# A nanobody against a Lachnospiraceae helix-turn-helix protein

A helical phenylalanine stands out on the binding site of this target, a DNA-binding helix-turn-helix protein from Lachnospiraceae. Together with a loop tyrosine, it offers aromatic surface beside a group of acidic side chains. All structures and outcomes here are computed, so statements about binding are predictions rather than measurements.

Target sequence: MRKGQNMYFNQAEFGQRVKALRKENGYTLQQMADELNISYEHYKKIENGSHGCSIGLLLDISSFFDASTDYLLTGRSFETLHLQKQISSAQDILEGIMKSLK

Starting nanobody: QVQLVESGGGLVQSGDSLRLSCTASGRTFRLYVIGWYRQAPGKRRELVADIGFKGRANYADSVKGRFTISRDNTKDTVYLQMNSLKPEDTAVYYCNAERRPNGEQYWGKGTQVTVSS

Predicted structure:
Amino acid sequence: MRKGQNMYFNQAEFGQRVKALRKENGYTLQQMADELNISYEHYKKIENGSHGCSIGLLLDISSFFDASTDYLLTGRSFETLHLQKQISSAQDILEGIMKSLK
Amino acid sequence: QVQLVESGGGLVQSGDSLRLSCTASGRTFRLYVIGWYRQAPGKRRELVADIGFKGRANYADSVKGRFTISRDNTKDTVYLQMNSLKPEDTAVYYCNAERRPNGEQYWGKGTQVTVSS
Repeated sequence: MRKGQNMYFNQAEFGQRVKALRKENGYTLQQMADELNISYEHYKKIENGSHGCSIGLLLDISSFFDASTDYLLTGRSFETLHLQKQISSAQDILEGIMKSLK
Repeated sequence: QVQLVESGGGLVQSGDSLRLSCTASGRTFRLYVIGWYRQAPGKRRELVADIGFKGRANYADSVKGRFTISRDNTKDTVYLQMNSLKPEDTAVYYCNAERRPNGEQYWGKGTQVTVSS
């Protein structure tokens, strides 16, 4: 059971994100299996969520599509989260400056 | 979009080895099957070898066992190791990037390989 619900692995959602990337880039299921050097049935099961993804295959998919592993695993981009933290820090600095102008 | 730069060509003697490099600039190198083609004077351009994202390679019969294609996706570079070179391997060698879903292709300017007797 998952609690806290910040980030956790959902195999079916992972498969749907991979499927979306494949379709966005115009690949058939067979072409993806060929590019990743796995069987058609193995790749098909990854997309439909009935088979887990090894770490090696995750890294191959991430590299192939130039999609972050955090996005593939969780649906969240840590790059976006990092940028949000930087923006928040800059806002704090600006607020401090504004208060000093008083 | 994708620019391909070949290097490593030259003049060698029969039996020598040579290693060609093809470096890509631009986005999505990983989405392309990278191939080496060659064209000798008066002949049509022919596939020598190609390689997919995970290293699945195909070779022309005339080079099997002598040439090895390899791919380093971290450097956006493909190599052709050419061993036991023969005078009939003399040609301009071209790098090609093909996007298989739509057939989009890019070509390098080529590098000359000359094998003397």

Numbering is sequential along each chain, with no antibody scheme applied. Mutations are always in the binder, and each trial is compared with the parent sequence, the best design up to that point.

At the start, the binder's CDR1 loop lies against target Tyr27, Ser63 and Phe64. CDR2 reaches target Asp34 to Asn37 and the helix bearing Asp60 and Phe64, while CDR3 meets target Asn25 to Tyr27.

## CDR3 and the target's tyrosine loop

Trial 1 introduces Arg99Phe, and predicted affinity rises. The arginine hydrogen-bonds to the backbone of target Asn25, whereas the phenylalanine packs against target Tyr27. Binder Arg30 also gains a salt bridge to target Asp66. Burying aromatic surface is plausibly worth more than a polar bond that competes with water. Phe99 enters the parent sequence.

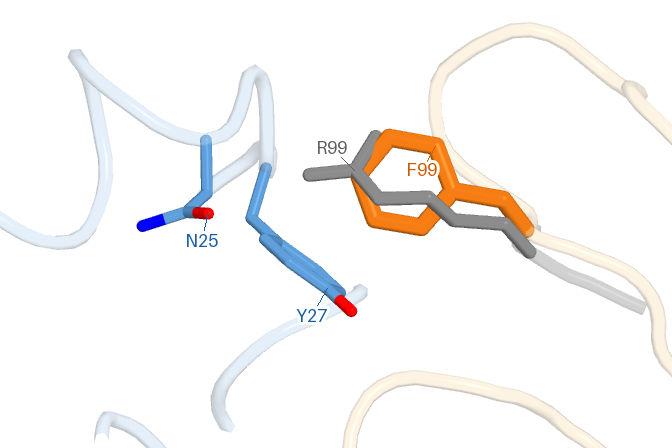
Arg99Phe near target Asn25 and Tyr27, with the old side chain in gray, the new one in orange and target residues in blue. Here and below, any dashes link polar atoms that lie close in one sampled model; the text goes by what most predictions agree on, which may be fewer bonds.

Trial 2 pairs Thr28Ser with Phe99Arg and ranks far lower. Neither residue at position 28 holds a steady contact. Arg99 bonds to target Asn25 again but gives up the packing on Tyr27, the likelier cause in light of trial 1. Both mutations are discarded.

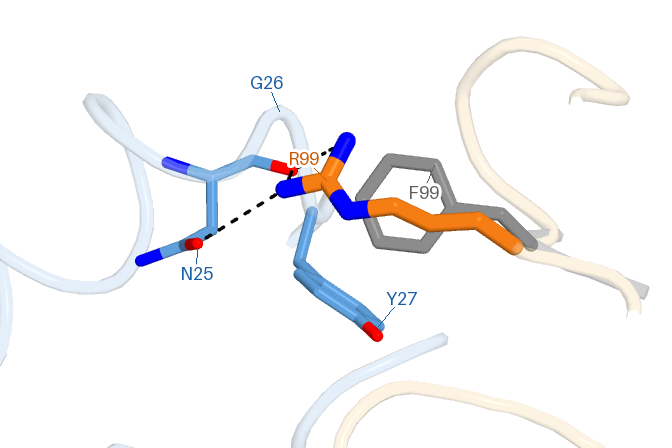
Phe99Arg beside target Asn25, Gly26 and Tyr27.

## The CDR2 and CDR1 contacts

Trial 3 combines Lys54Arg, Arg56Glu and Arg100Leu, and underperforms badly in silico, with no reliable placement on the target. In the parent, Lys54 forms a salt bridge with target Asp60 and Arg56 with target Asp34, while Arg100 only grazes target Gln31. Glutamate facing Asp34 could be repelled, but the mutations cannot be judged separately.

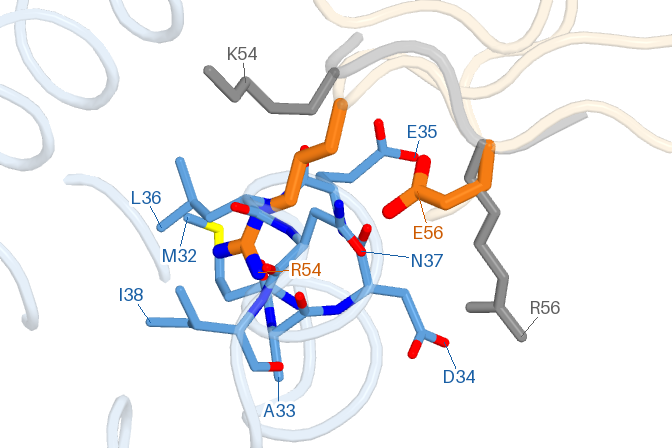
Lys54Arg and Arg56Glu laid onto the parent pose, near target Asp34, Glu35, Leu36 and Asn37.

With Phe53Pro, Arg56Gly and Arg100Lys in trial 4, predicted affinity falls sharply and the binding mode becomes uncertain. The parent's Phe53 rests on target Asp60, Ser63 and Phe64, and its backbone hydrogen-bonds to target Glu35. Proline lacks both the aromatic ring and a backbone NH, and glycine cannot pair with target Asp34. Either change could contribute.

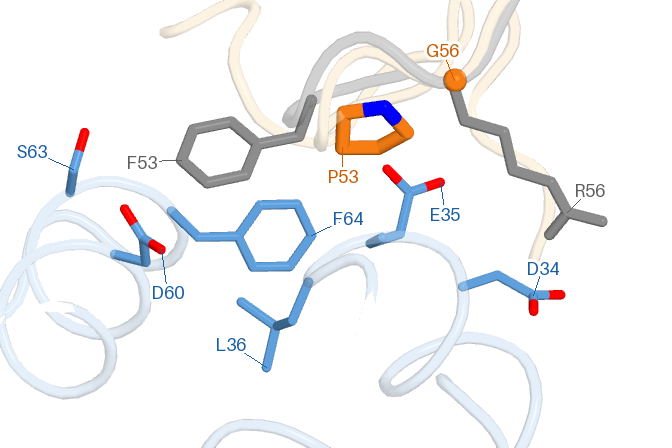
Phe53Pro and Arg56Gly laid onto the parent pose, with target Asp34, Glu35, Asp60 and Phe64.

Trial 5, carrying Arg30Pro, Leu31Thr and Phe53Leu, ranks much lower and yields no dependable complex. Proline cannot reproduce the bonds from Arg30 to target Ser63 and Asp66. The other mutations shrink side chains that lie on target Phe64, so the combination probably weakens one patch from several directions.

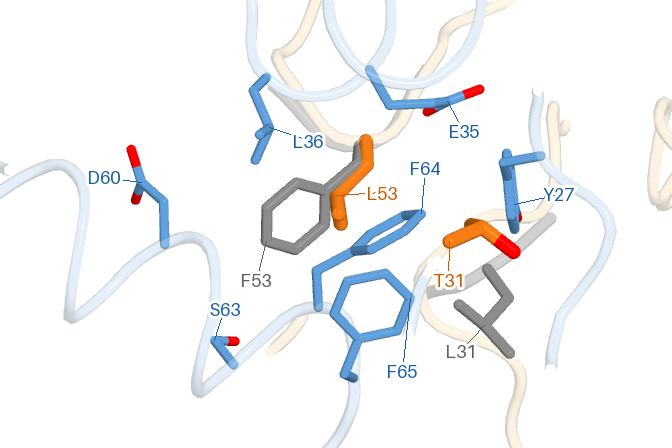
Leu31Thr and Phe53Leu laid onto the parent pose, near target Tyr27, Asp60, Ser63 and Phe64.

In trial 6, Leu31Val with Arg56Lys outperforms the parent in silico. Valine keeps the backbone hydrogen bond to target Tyr27 and the packing on Phe64, though it no longer packs on Tyr27. Lysine preserves the salt bridge to target Asp34, and binder Phe53 now also leans on target Glu35. A slightly better seating of CDR2 may explain the gain, but neither mutation is tested alone. Both are carried forward.

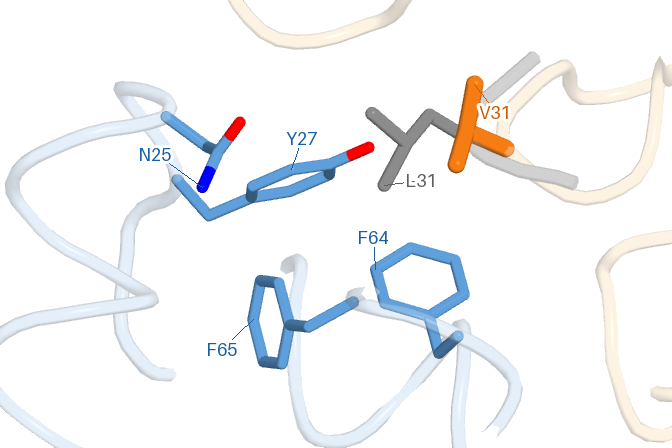
Leu31Val among target Asn25, Tyr27, Phe64 and Phe65.

Trial 7 makes Gly55Ala, and predicted affinity falls. Glycine only brushes target Asn37, and alanine makes no lasting contact, which hardly accounts for the result. The loop may need a backbone conformation that glycine adopts more easily. Gly55 stays.

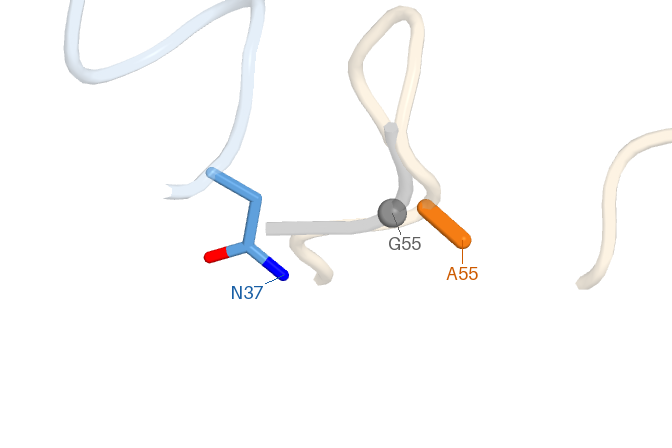
Gly55Ala beside target Asn37.

Arg30Lys, Lys54Leu and Pro101Tyr make up trial 8, which ranks far lower and cannot be placed with confidence. The parent's Arg30 bonds to the backbone of target Ser63, and its Pro101 sits against target Gly26 and Tyr27. Leucine at 54 cannot form the salt bridge to target Asp60. With all three loops altered, the cause remains open.

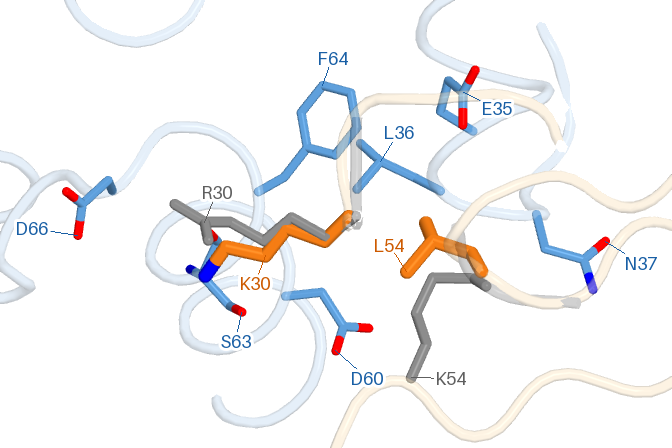
Lys54Leu and Arg30Lys laid onto the parent pose, near target Glu35, Asp60, Ser63 and Asp66.

Trial 9 tests Phe53Gly alone, and predicted affinity falls steeply, leaving no credible pose. Glycine removes the ring that spans target Glu35, Asp60, Ser63 and Phe64. This suggests that the side chain anchors the interface by joining the acidic region to the aromatic one.

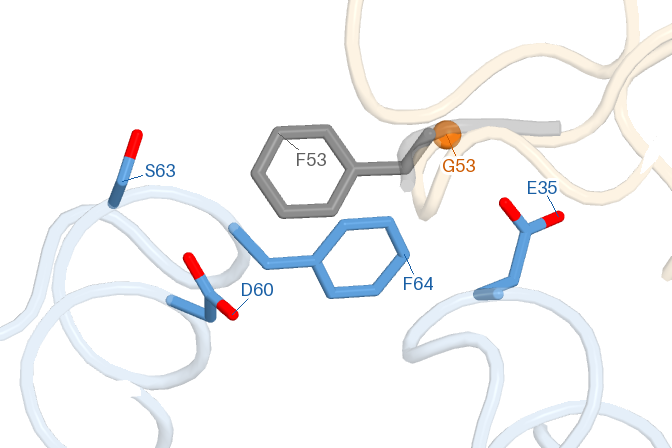
Phe53Gly laid onto the parent pose, with target Glu35, Asp60, Ser63 and Phe64.

Lys54Pro, in trial 10, underperforms heavily in silico, with no trustworthy binding mode. The lysine packs along target Glu35 and Leu36 and pairs with Asp60, while its backbone hydrogen-bonds to target Asn37 and the backbone of Glu35. Proline removes the charge and the amide hydrogen and restricts the loop, and any of these could matter.

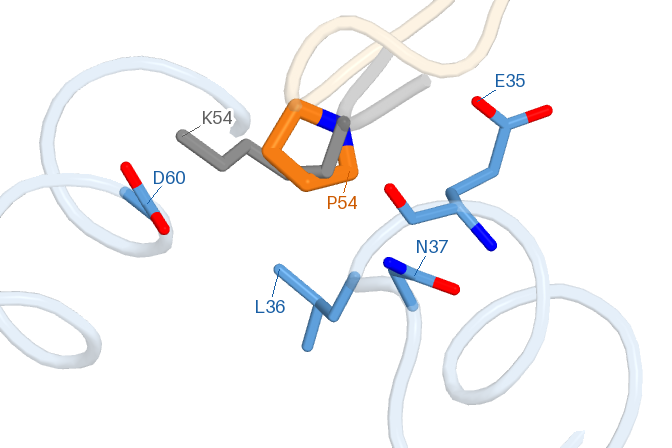
Lys54Pro near target Glu35, Leu36, Asn37 and Asp60.

## The aromatic patch and its acidic border

Trial 11 brings together Arg30Gln, Val31Leu and Gly52Arg, and ranks higher. Where Arg30 bonds to the backbone of target Ser63, glutamine bonds to the backbones of both Ser63 and Phe64 and packs on Phe64. Leucine restores packing on target Tyr27. Arg52 lies along target Asp34 and Glu35, where glycine only skims Glu35. Its positive charge should suit that surface, although no salt bridge appears. The mutations are not separated, and all pass into the parent sequence.

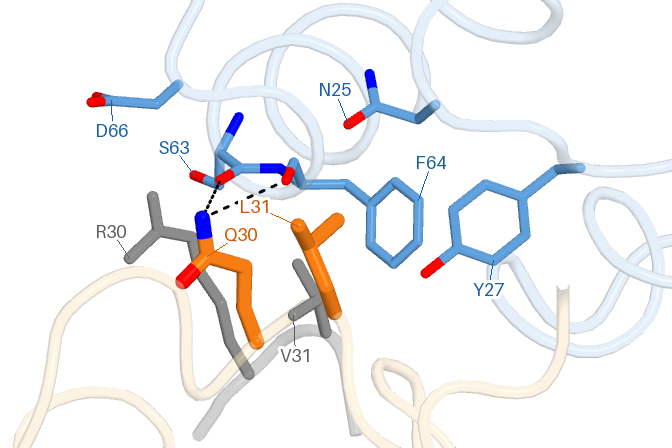
Arg30Gln and Val31Leu with target Tyr27, Ser63, Phe64 and Asp66.

For Lys56Tyr with Phe99Asn, in trial 12, predicted affinity falls markedly. Neither new residue keeps a steady contact, so the salt bridge to target Asp34 and the Phe99 packing on target Tyr27 both disappear. Binder Phe53 stops packing on target Glu35, and the Arg100 backbone loses a hydrogen bond to target Gln31. Added contact between Lys54 and target Asn37 apparently does not compensate.

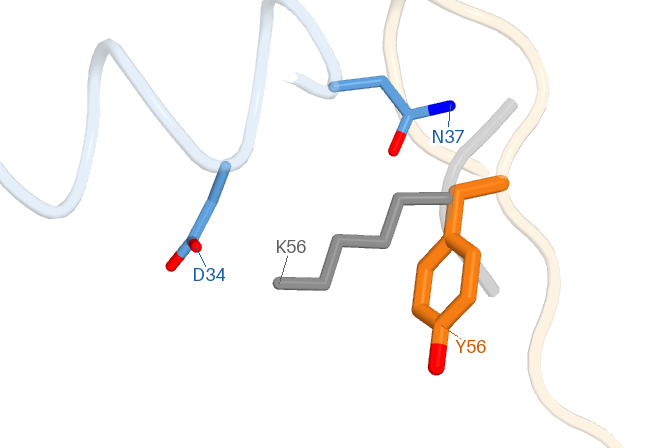
Lys56Tyr near target Asp34 and Asn37.

Trial 13 makes Phe53Val, which ranks far lower and has no convincing placement. Valine is hydrophobic but probably too short to cover the surface from target Glu35 to Phe64. Taken with the glycine result, this implies that size and shape matter here.

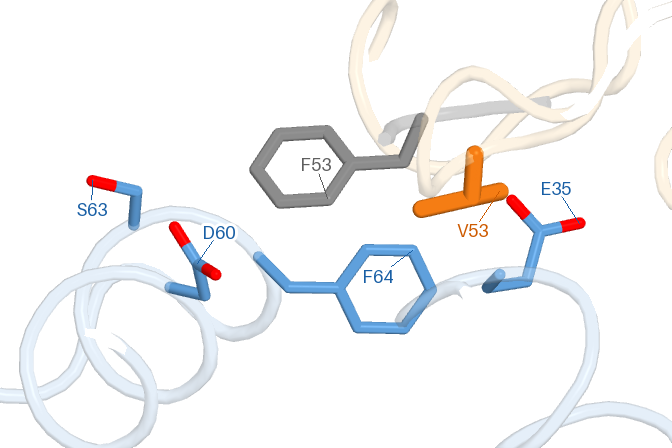
Phe53Val laid onto the parent pose, with target Glu35, Asp60, Ser63 and Phe64.

Leu31Ser, in trial 14, underperforms by a wide margin in silico. The binder shifts, and serine makes only glancing contact with target Ser63 and Phe64, without leucine's packing or backbone bond to target Tyr27. Binder Gln30 and Arg100 also lose their hydrogen bonds to target Phe64 and Gln31, respectively. A nonpolar side chain against the aromatic rings seems to help hold the whole pose.

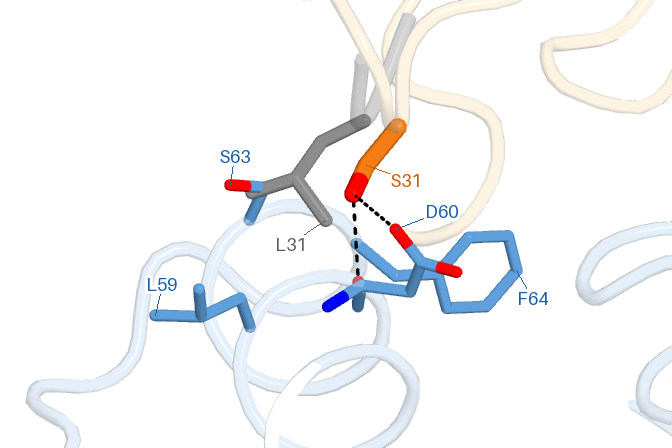
Leu31Ser with the parent laid onto the new pose, near target Leu59, Asp60, Ser63 and Phe64.

Trial 15 combines Gln30Arg, Lys54Leu and Phe99Arg, and predicted affinity falls substantially. Arg30 keeps the bond to target Ser63 but trades Phe64 for packing on Asp66. Leu54 still touches target Leu36 and Asp60, without the salt bridge or the backbone bond to Glu35. Arg99 leaves target Tyr27 and scarcely reaches Asn25. Binder Phe53 also lets go of target Glu35 and Asp60, and these losses appear to outweigh a new salt bridge from Arg52 to Glu35.

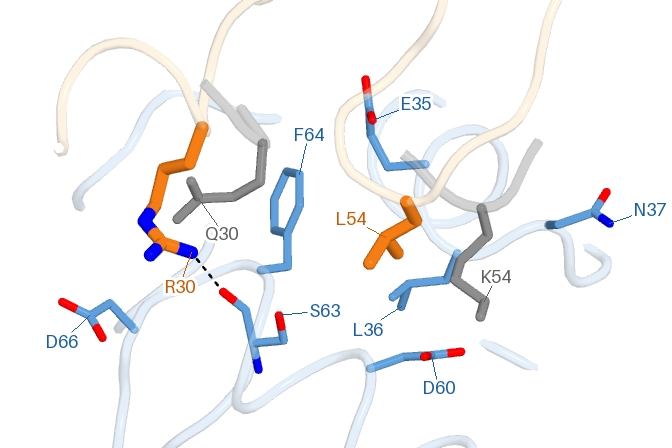
Lys54Leu and Gln30Arg near target Glu35, Leu36, Asp60, Phe64 and Asp66.

Arg52Asn, Phe53Trp and Pro101Gly together rank much lower in trial 16, with no well-defined complex. Asparagine shortens the side chain lying on target Asp34 and Glu35, and glycine removes the ring against target Gly26 and Tyr27. Tryptophan may be too bulky for the space Phe53 fills, but this trial cannot establish that.

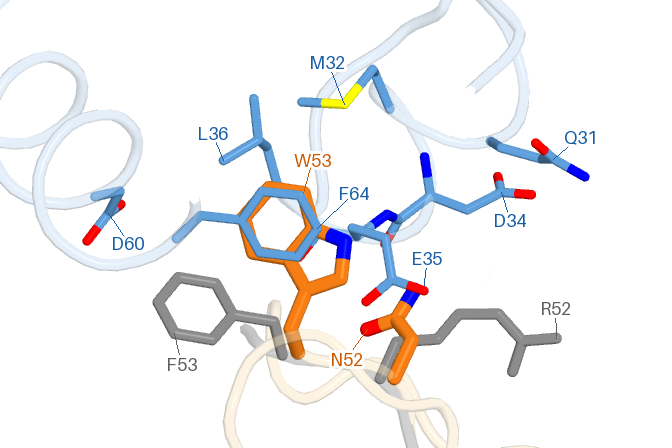
Phe53Trp and Arg52Asn laid onto the parent pose, near target Asp34, Glu35, Asp60 and Phe64.

Trial 17, with Gln30Arg, Phe99Met and Pro101Asp, underperforms severely in silico and gives no reliable pose. It replaces the glutamine that bonds to target Ser63 and Phe64, along with the CDR3 residues that pack on target Tyr27. A carboxylate against that ring may be costly, though its share is unknown.

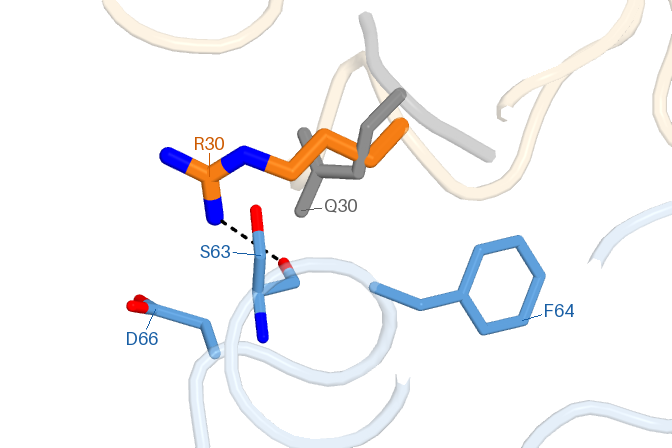
Gln30Arg beside target Ser63, Phe64 and Asp66.

With Gln30Gly, Leu31Phe and Lys56Arg, trial 18 ranks far lower. Phe31 keeps leucine's contacts and also reaches target Asn25 and Phe65. However, Gly30 loses the bonds to target Ser63 and Phe64, and Arg56 only grazes target Asp34 and Asn37. Binder Arg52 trades its packing for a salt bridge to target Glu35, Arg100 pairs with target Asp34, and Phe53 loses its backbone bond to Glu35. The new contacts seem not to make up for those displaced.

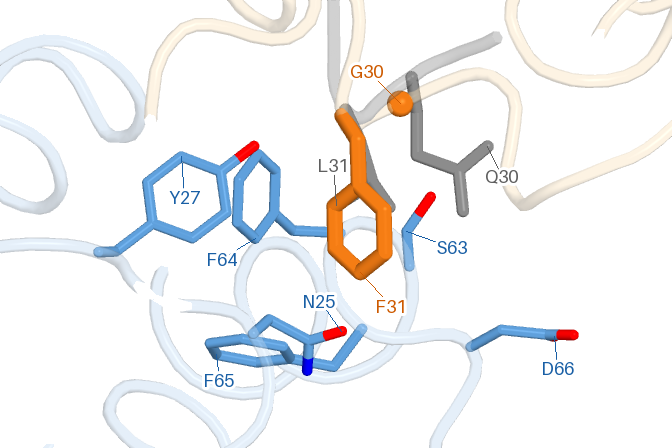
Leu31Phe and Gln30Gly among target Asn25, Tyr27, Ser63, Phe64 and Phe65.

Trial 19 makes Arg27Lys, and predicted affinity is essentially unchanged. Neither side chain holds a steady contact with the target, consistent with a conservative exchange outside the interface. The parent sequence is retained.

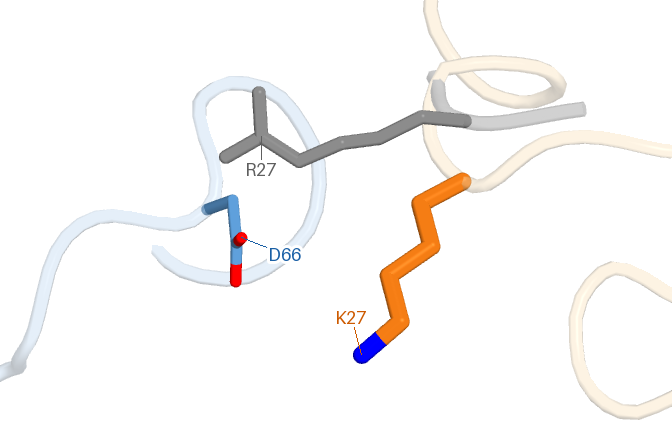
Arg27Lys with target Asp66.

## The interface as a whole

The best design comes from trial 11. It ranks far higher than the start and has a confidently predicted interface. It carries Arg30Gln, Gly52Arg, Arg56Lys and Arg99Phe, with position 31 back at leucine.

Final nanobody: QVQLVESGGGLVQSGDSLRLSCTASGRTFQLYVIGWYRQAPGKRRELVADIRFKGKANYADSVKGRFTISRDNTKDTVYLQMNSLKPEDTAVYYCNAEFRPNGEQYWGKGTQVTVSS

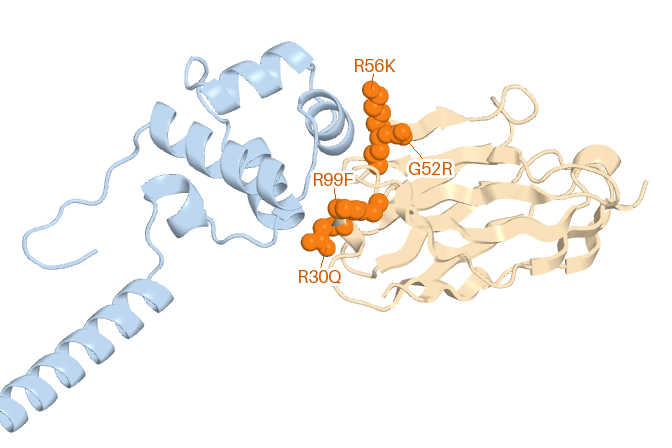
The final complex, with the target in pale blue, the binder in pale orange and side chains that differ from the start as orange spheres.

The predictions favor nonpolar cover for the target's aromatic residues. Binder Phe53 spans target Glu35 to Phe64, and a medium-sized hydrophobic residue at 31, leucine or valine, packs on Phe64. Binder Phe99 and Pro101 lie against target Tyr27. Glutamine at 30 supplies hydrogen bonds to the target backbone at Ser63 and Phe64, although its benefit is seen only in combination.

Along the acidic border, the predictions favor long, positive side chains: binder Lys54 for target Asp60, Lys56 for target Asp34, and Arg52 across Asp34 and Glu35. They also favor keeping Gly55 and the backbone hydrogen bonds from CDR2 to target Glu35. The clearest changes to avoid are a small residue at 53, proline at 54, serine at 31 and alanine at 55. Extra salt bridges do not rescue predicted binding in variants that give up these packing and backbone contacts.